# Design review: a minibinder for an SRR1-like protein

The target is an SRR1-like domain-containing protein from Pentapetalae.

Target sequence: MAASAKIVTLDNHTCNGEWTIVLPRRGKQRRNFPKTRTSEAQQQPWVPTDLESDPNRQTKLIEKMQICMKKVENSQFYTNLLEQVRTPEIMDCFHRVLGSESKMQMVIYGIGSIESYETPRIQLSIAILMRKEFSWIGDIEVFDPVLSATESRVLEALGCYVLSVNEHGRRRVTKPTLFYMPHCEAELYDNLLQANWGVEPLNQIVLFGNSFDVYQYLSEFRNSTLVDSSRHIVAVREFTHEYVIKICSNDYFAAFHDSSWHFFSPVLETELQLFKKM

Starting binder: GKEEKIEEMRQDLEYLEENVDDPVEREIIEDFAEVAEERARTDVPDEKLGALYTIISVKANQVKYSGDW

The predicted pose of the binder on its target:
Amino acid sequence: MAASAKIVTLDNHTCNGEWTIVLPRRGKQRRNFPKTRTSEAQQQPWVPTDLESDPNRQTKLIEKMQICMKKVENSQFYTNLLEQVRTPEIMDCFHRVLGSESKMQMVIYGIGSIESYETPRIQLSIAILMRKEFSWIGDIEVFDPVLSATESRVLEALGCYVLSVNEHGRRRVTKPTLFYMPHCEAELYDNLLQANWGVEPLNQIVLFGNSFDVYQYLSEFRNSTLVDSSRHIVAVREFTHEYVIKICSNDYFAAFHDSSWHFFSPVLETELQLFKKM
Amino acid sequence: GKEEKIEEMRQDLEYLEENVDDPVEREIIEDFAEVAEERARTDVPDEKLGALYTIISVKANQVKYSGDW
Repeated sequence: MAASAKIVTLDNHTCNGEWTIVLPRRGKQRRNFPKTRTSEAQQQPWVPTDLESDPNRQTKLIEKMQICMKKVENSQFYTNLLEQVRTPEIMDCFHRVLGSESKMQMVIYGIGSIESYETPRIQLSIAILMRKEFSWIGDIEVFDPVLSATESRVLEALGCYVLSVNEHGRRRVTKPTLFYMPHCEAELYDNLLQANWGVEPLNQIVLFGNSFDVYQYLSEFRNSTLVDSSRHIVAVREFTHEYVIKICSNDYFAAFHDSSWHFFSPVLETELQLFKKM
Repeated sequence: GKEEKIEEMRQDLEYLEENVDDPVEREIIEDFAEVAEERARTDVPDEKLGALYTIISVKANQVKYSGDW
């Protein structure tokens, strides 16, 4: 594939009998008007934009992650999270999703830049610590189009598998799967739901992410793109049991406010198809 | 409380206005700003204000931390 085109900015100087400085018109304008996002993009192989290979960056990021995981492991937030997951009611939900399987796969979408920001590091730390704590959590796959080559190598060193395709959240499950998606946009949740719109696949999903209750207020907004990207979220709510996680400090509020465990229990395929009449 | 959520929504909207170039996304952000400003001047139920806060906060987080999906 061709390399990205260089953008040339031209400075113009004109003389009109007096000195005049002419600046590029593009300084205040948007640099690039994006094309309409295409659904075809989910078929393209993904590679990191930042391909730099510097062992010092990798070592420092591993150290940042180790420090963050230790801090999170010792936190009241993590203690409360484990306590919640271990309640009989929530453990029964996990066992129902597991069915006869001994492990569920974890898939992390939208983790963000763990090198650049602490919030992504906190969110990732929770996922890794939970896999360490619970024997029924299996392999971790992870993806975010922002990830650098360095971040990908660190994620792999931490025991995660970095996906090589941007699935846009459209992962059809064939086995019990925990989708760990803290603070993702509605479209990403909606894509996941659409890809799994059936009694069998929905019953195989655990979702950790933002509460779906907020989307009952979509009528406050008039933008049709926002409404269209939430249709499955709204429709699935009647089949969803959510357990909101507790936030005990500002350090974890930014990472996890309004987050829930979601479990889905539709029974009849006809019930799932009725949302189109609403 | 309410004043803190309103101030945080303003901060998130300012961030979005400064950092989003895509015209489709800018229309969404303008809708957010209009709704948030209207609700800041009214006696909105806590649950509805919390929903607006979360929707706007998540959008700002996606722009800040994540890539273009």

All structures and binding effects here are predictions from computer models, not measurements.

## Step 1: Positions 21 and 69

The binder mutations are aspartate 21 to glutamate and tryptophan 69 to arginine. Asp21 has no stable target contact, while the terminal Trp69 nestles among target residues including Tyr109, Phe143, Pro145 and Leu188. Predicted affinity falls sharply, and the starting design stays. No reliable pose emerges, probably because charged arginine suits this largely hydrophobic pocket poorly.

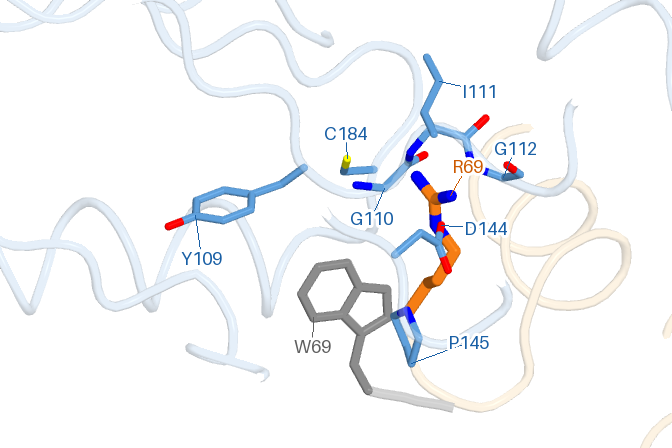
Tryptophan 69 (gray) to arginine (orange), overlaid on the earlier pose, with target residues including Tyr109, Asp144 and Pro145 (blue). Here and below, any dashes link polar atoms that lie close in one sampled model; only those that persist from model to model count as bonds in the text.

## Step 2: Positions 20, 26 and 51

This step changes valine 20 to glutamate, arginine 26 to glutamine and alanine 51 to tryptophan. Only Ala51, in binder helix 3, steadily touches the target, at Val214 and Tyr217. The variant ranks far worse and cannot be placed confidently. Tryptophan may be too bulky here.

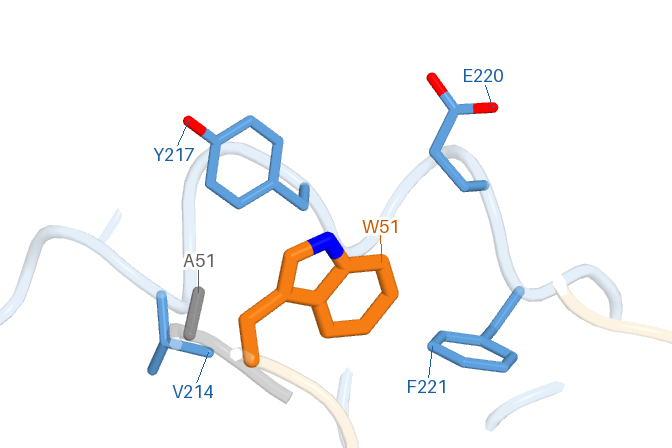
Alanine 51 to tryptophan, with target Val214, Tyr217, Glu220 and Phe221.

## Step 3: Positions 28, 47 and 57

The mutations are isoleucine 28 to valine, glutamate 47 to serine and serine 57 to glycine. Binder Ile28 rests against target Asn223 and Thr225; the other two hydrogen-bond to target Tyr217 and His257, respectively. The modelled interface deteriorates. In a shifted pose, binder Ser47 keeps its bond, but Val28 loses target Thr225 and Gly57 loses target His257. The smaller residues probably lack the reach.

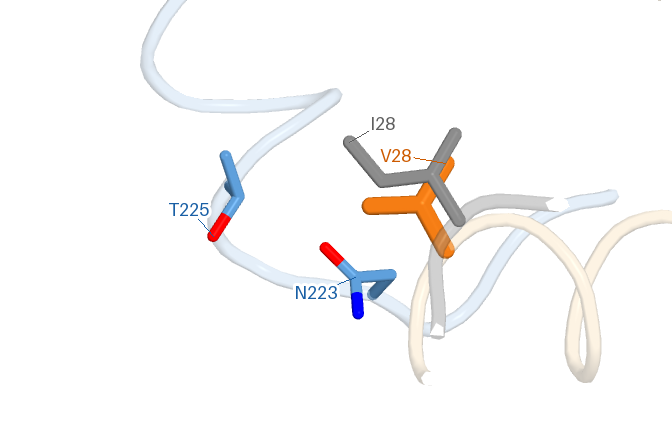
Isoleucine 28 to valine, with target Asn223 and Thr225.

## Step 4: Positions 31, 47 and 52

Next come aspartate 31 to lysine, glutamate 47 to tyrosine and leucine 52 to phenylalanine. Binder Asp31 hydrogen-bonds to the target backbone at Arg222 and Asn223, Glu47 meets target Tyr217, and Leu52 lies against target Glu220 and Phe221. Predicted affinity is much lower, with no dependable pose. Lysine cannot accept hydrogen bonds as a carboxylate does, though the new rings could also crowd the interface.

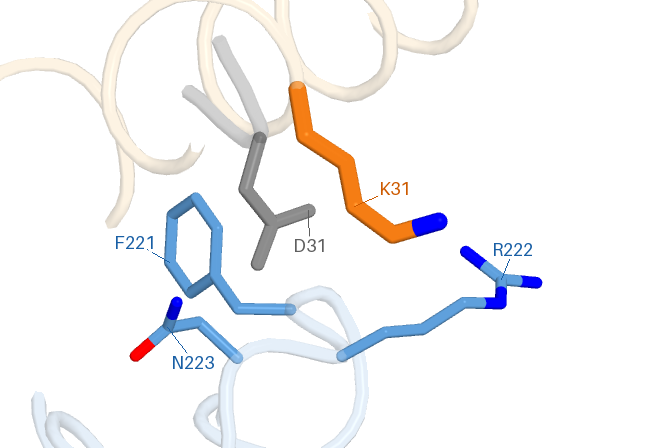
Aspartate 31 to lysine, overlaid on the earlier pose, with target Phe221, Arg222 and Asn223.

## Step 5: Positions 31 and 61

Two side chains lengthen: aspartate 31 to glutamate and asparagine 61 to glutamine. The old residues hydrogen-bond to the target's Arg222–Asn223 backbone and His183, respectively. Predicted affinity rises, making this the best design so far.

Those bonds persist, and binder Gln61 adds one to the backbone of target Ala254. The pose shifts, bringing binder Ile55 against target Val214 and Tyr215 while giving up some contact with target Glu220. Extra reach with unchanged chemistry is a plausible reason, but neither mutation is tested alone.

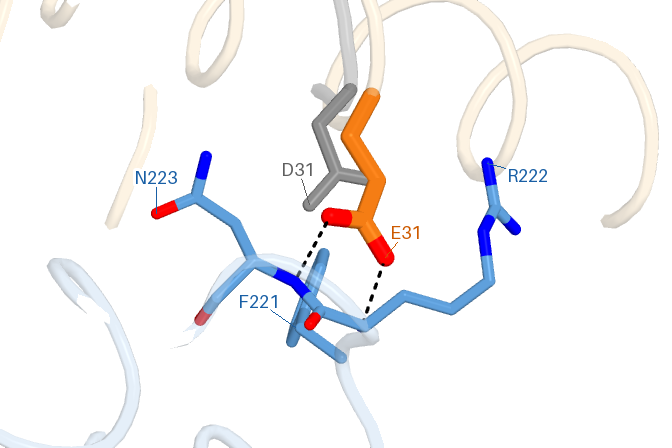
Aspartate 31 to glutamate, with target Phe221, Arg222 and Asn223.

## Step 6: Positions 27 and 53

This step pairs glutamate 27 to isoleucine with tyrosine 53 to phenylalanine. Binder Glu27 grazes target Asn223, and Tyr53 leans on target Phe253. The pair is expected to hurt badly and yields no convincing pose. These modest contacts do not explain so large a loss.

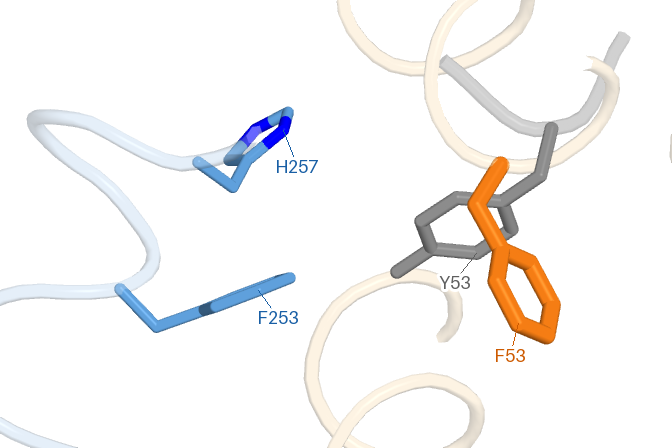
Tyrosine 53 to phenylalanine, with target Phe253 and His257.

## Step 7: Positions 34, 47 and 59

The mutations are glutamate 34 to proline, glutamate 47 to glutamine and lysine 59 to glutamate. Binder Glu34 and Lys59 form salt bridges with target Arg222 and Glu185, respectively; binder Glu47 hydrogen-bonds to target Tyr217. Predicted affinity falls steeply, and placement becomes uncertain. Proline may disrupt helix 2, and the reversed charge may repel target Glu185.

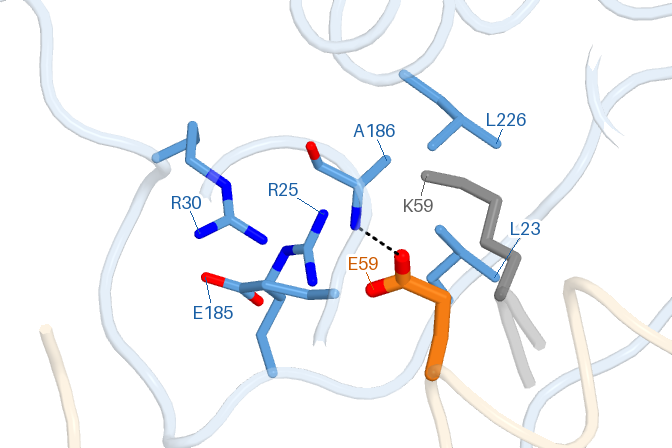
Lysine 59 to glutamate, with target residues including Glu185, Ala186 and Leu226.

## Step 8: Positions 48, 55 and 65

Helix 3 receives lysine 48 to leucine, isoleucine 55 to phenylalanine and tyrosine 65 to valine. The lysine pairs with target Glu220, and the isoleucine sits against target Val214, Tyr215 and Leu218. The tyrosine covers target Tyr117 and Pro120 and hydrogen-bonds to Thr119. This design ranks far worse, without a trustworthy pose. A lost salt bridge, crowding and lost aromatic packing could each contribute.

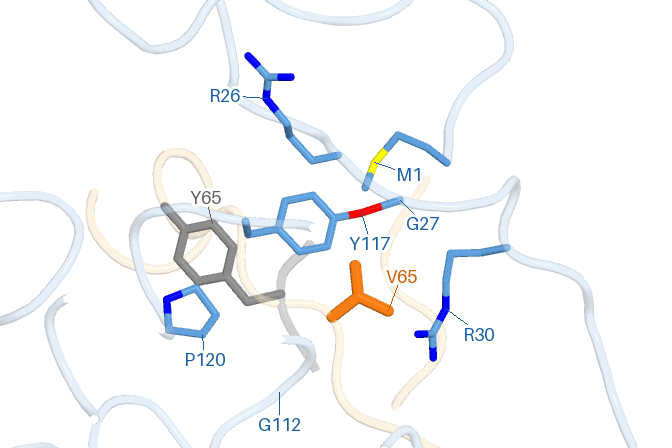
Tyrosine 65 to valine, with target residues including Gly112, Tyr117 and Pro120.

## Step 9: Positions 58, 61 and 69

This step changes valine 58 to isoleucine, glutamine 61 to tyrosine and tryptophan 69 to arginine. The valine touches target His183 through Glu185, the glutamine bonds to target His183 and Ala254, and the tryptophan fills its pocket. The modelled interface deteriorates greatly.

In a different pose, binder Ile58 meets target His183, His257 and Asp258, while binder Tyr61 lies against target Phe253 and Ala254. Binder Arg69 bonds to target Gln123 and nearby backbone. Vacating the hydrophobic pocket is a likely cost, though not an isolated one.

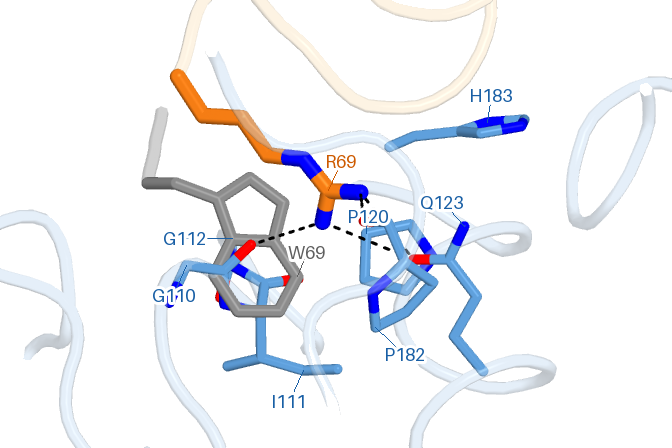
Tryptophan 69 to arginine, with the old binder overlaid on the new pose, near target Gly110, Ile111, Gln123 and Pro182.

## Step 10: Positions 24, 31 and 39

Helix 2 receives valine 24 to phenylalanine, glutamate 31 to lysine and arginine 39 to leucine. The valine and arginine only brush target Thr225 and Glu220, whereas the glutamate holds the target's Arg222–Asn223 backbone. Predicted affinity is lower. The pose shifts, binder Lys31 merely skims target Asn223, and the other new residues make no lasting contact. As in step 4, losing the carboxylate's hydrogen bonds may matter.

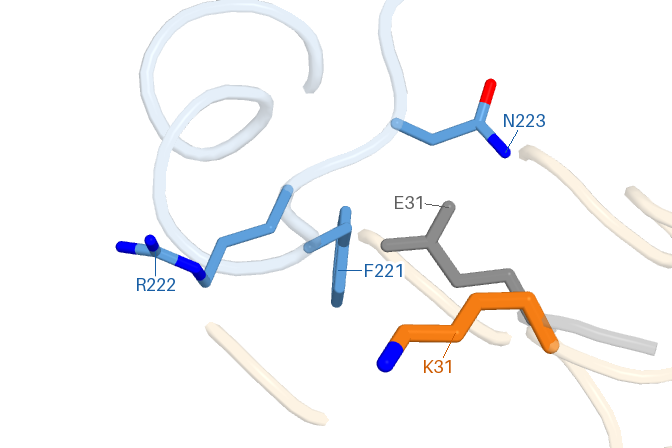
Glutamate 31 to lysine, with target Phe221, Arg222 and Asn223.

## Step 11: Positions 62, 64 and 66

The mutations are glutamine 62 to arginine, lysine 64 to isoleucine and serine 66 to histidine. The first two positions touch target Glu185 and Tyr117, respectively, and the serine hydrogen-bonds to target Asp144. The combination is expected to hurt severely, and its pose is unresolved. Histidine may not fit where the small serine does.

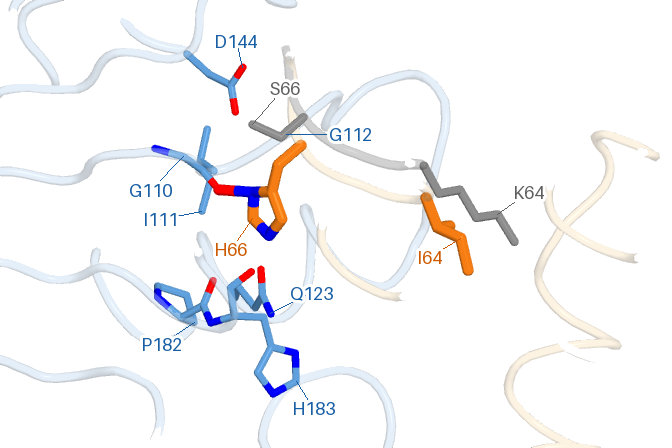
Serine 66 to histidine and lysine 64 to isoleucine, with target residues including Gly110, Asp144 and His183.

## Step 12: Positions 18, 51 and 62

This step combines glutamate 18 to tyrosine, alanine 51 to tryptophan and glutamine 62 to arginine. The glutamate grazes target Arg30, the alanine faces target Val214 and Tyr217, and the glutamine touches target Glu185. The variant ranks far worse and lacks a reliable pose. It shares binder Trp51 with step 2, again suggesting too much bulk.

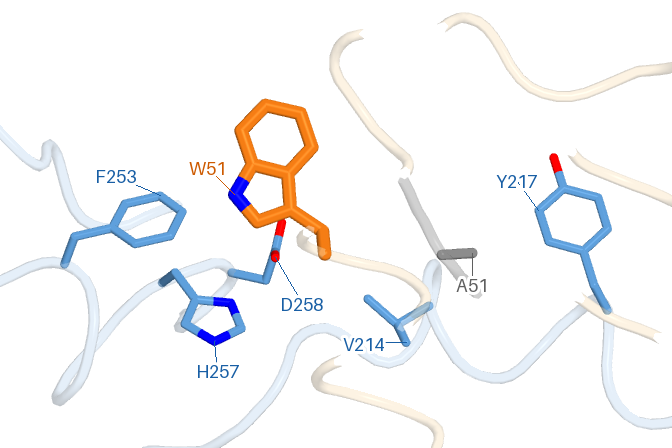
Alanine 51 to tryptophan, overlaid on the earlier pose, with target residues including Val214 and Tyr217.

## Step 13: Positions 21, 51 and 62

The mutations are aspartate 21 to glutamate, alanine 51 to serine and glutamine 62 to arginine. The aspartate now brushes target Arg30 and Arg31; the alanine meets target Val214 and Tyr217, and the glutamine target Glu185. The modelled interface improves, and this becomes the best design so far.

Binder Arg62 forms a salt bridge with target Asp144 and hydrogen-bonds to the target backbone at Gly110 and His183. Binder Ser51 retains only target Val214, Glu21 has no stable contact, and a pose shift restores binder Arg39's salt bridge with target Glu220. Arginine's fit to an acidic patch plausibly explains the gain, although it is not isolated. Its companion mutations therefore look responsible for steps 11 and 12.

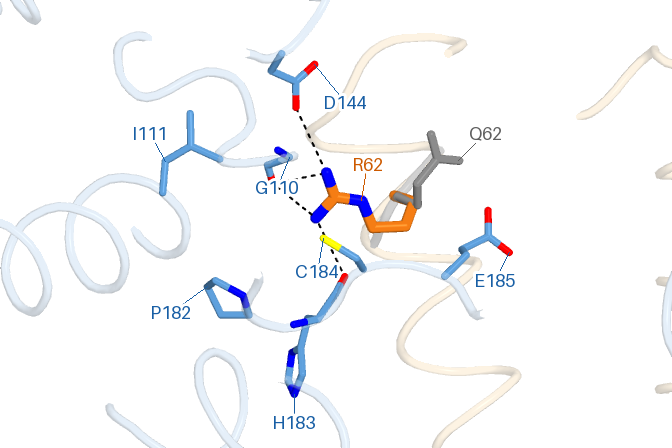
Glutamine 62 to arginine, with target residues including Gly110, Asp144, His183 and Glu185.

## Step 14: Positions 12 and 24

This step changes aspartate 12 to phenylalanine and valine 24 to glutamate. Binder Asp12, in helix 1, has no regular target partner, while Val24 rests on target Thr225. Predicted affinity falls heavily, leaving no credible pose. A charge at a packing site may be costly, but the contacts explain little.

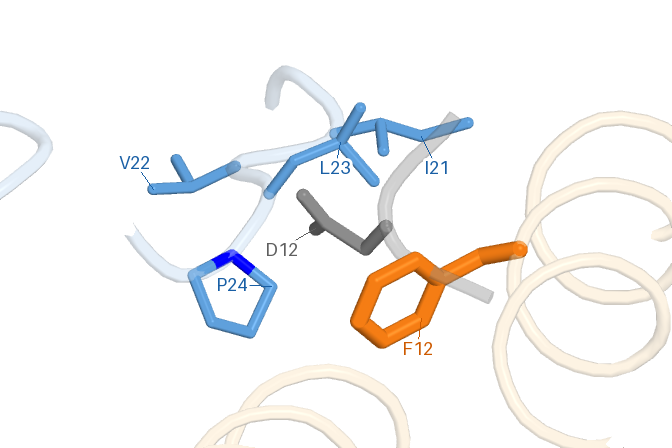
Aspartate 12 to phenylalanine, with target Ile21, Val22, Leu23 and Pro24.

## Step 15: Positions 8 and 69

The mutations are glutamate 8 to lysine and tryptophan 69 to phenylalanine. The glutamate makes no persistent target contact, and the tryptophan occupies its pocket. Predicted affinity is essentially unchanged, so the best design so far stays. Binder Phe69 keeps most of the packing and the backbone hydrogen bonds to target Asn166 and His168, suggesting that a smaller aromatic ring suffices.

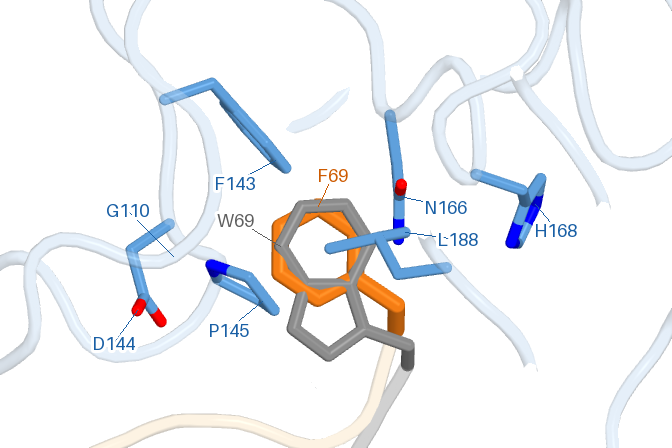
Tryptophan 69 to phenylalanine, with target residues including Phe143, Pro145 and Leu188.

## What the predictions favor

The overall best comes from step 13 and ranks far better than the start. It carries binder Glu31 and Gln61 from step 5, plus Glu21, Ser51 and Arg62.

Final binder: GKEEKIEEMRQDLEYLEENVEDPVEREIIEEFAEVAEERARTDVPDEKLGSLYTIISVKAQRVKYSGDW

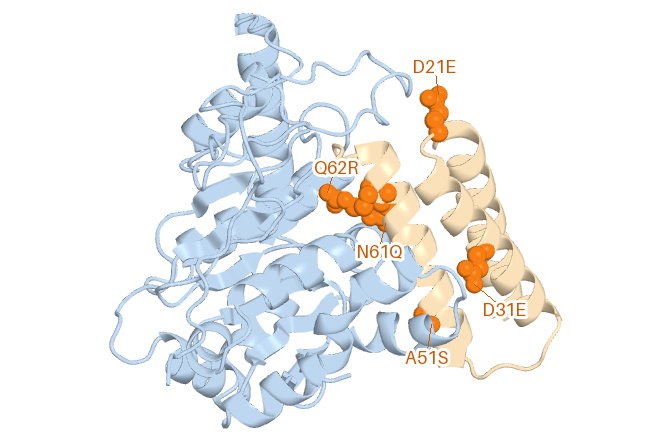
The final complex, with the target pale blue, the binder pale orange and side chains that differ from the start as orange spheres.

The predictions favor an aromatic residue at binder position 69, in the pocket around target Phe143. They also favor glutamate at 31 for the target's Arg222–Asn223 backbone, glutamine at 61 for target His183 and Ala254, and arginine at 62 for target Asp144.

Elsewhere on the binder, they support a small residue at 51 and keeping Val24, Ile28, Tyr53, Ile55 and Tyr65 for packing, Ser57 and Ser66 for hydrogen bonds, and Glu34, Lys48 and Lys59 for salt bridges. They disfavor designs with arginine at 69, tryptophan at 51, lysine at 31, glutamate at 59 or proline at 34. Because every step combines mutations, these preferences for single positions remain inferences.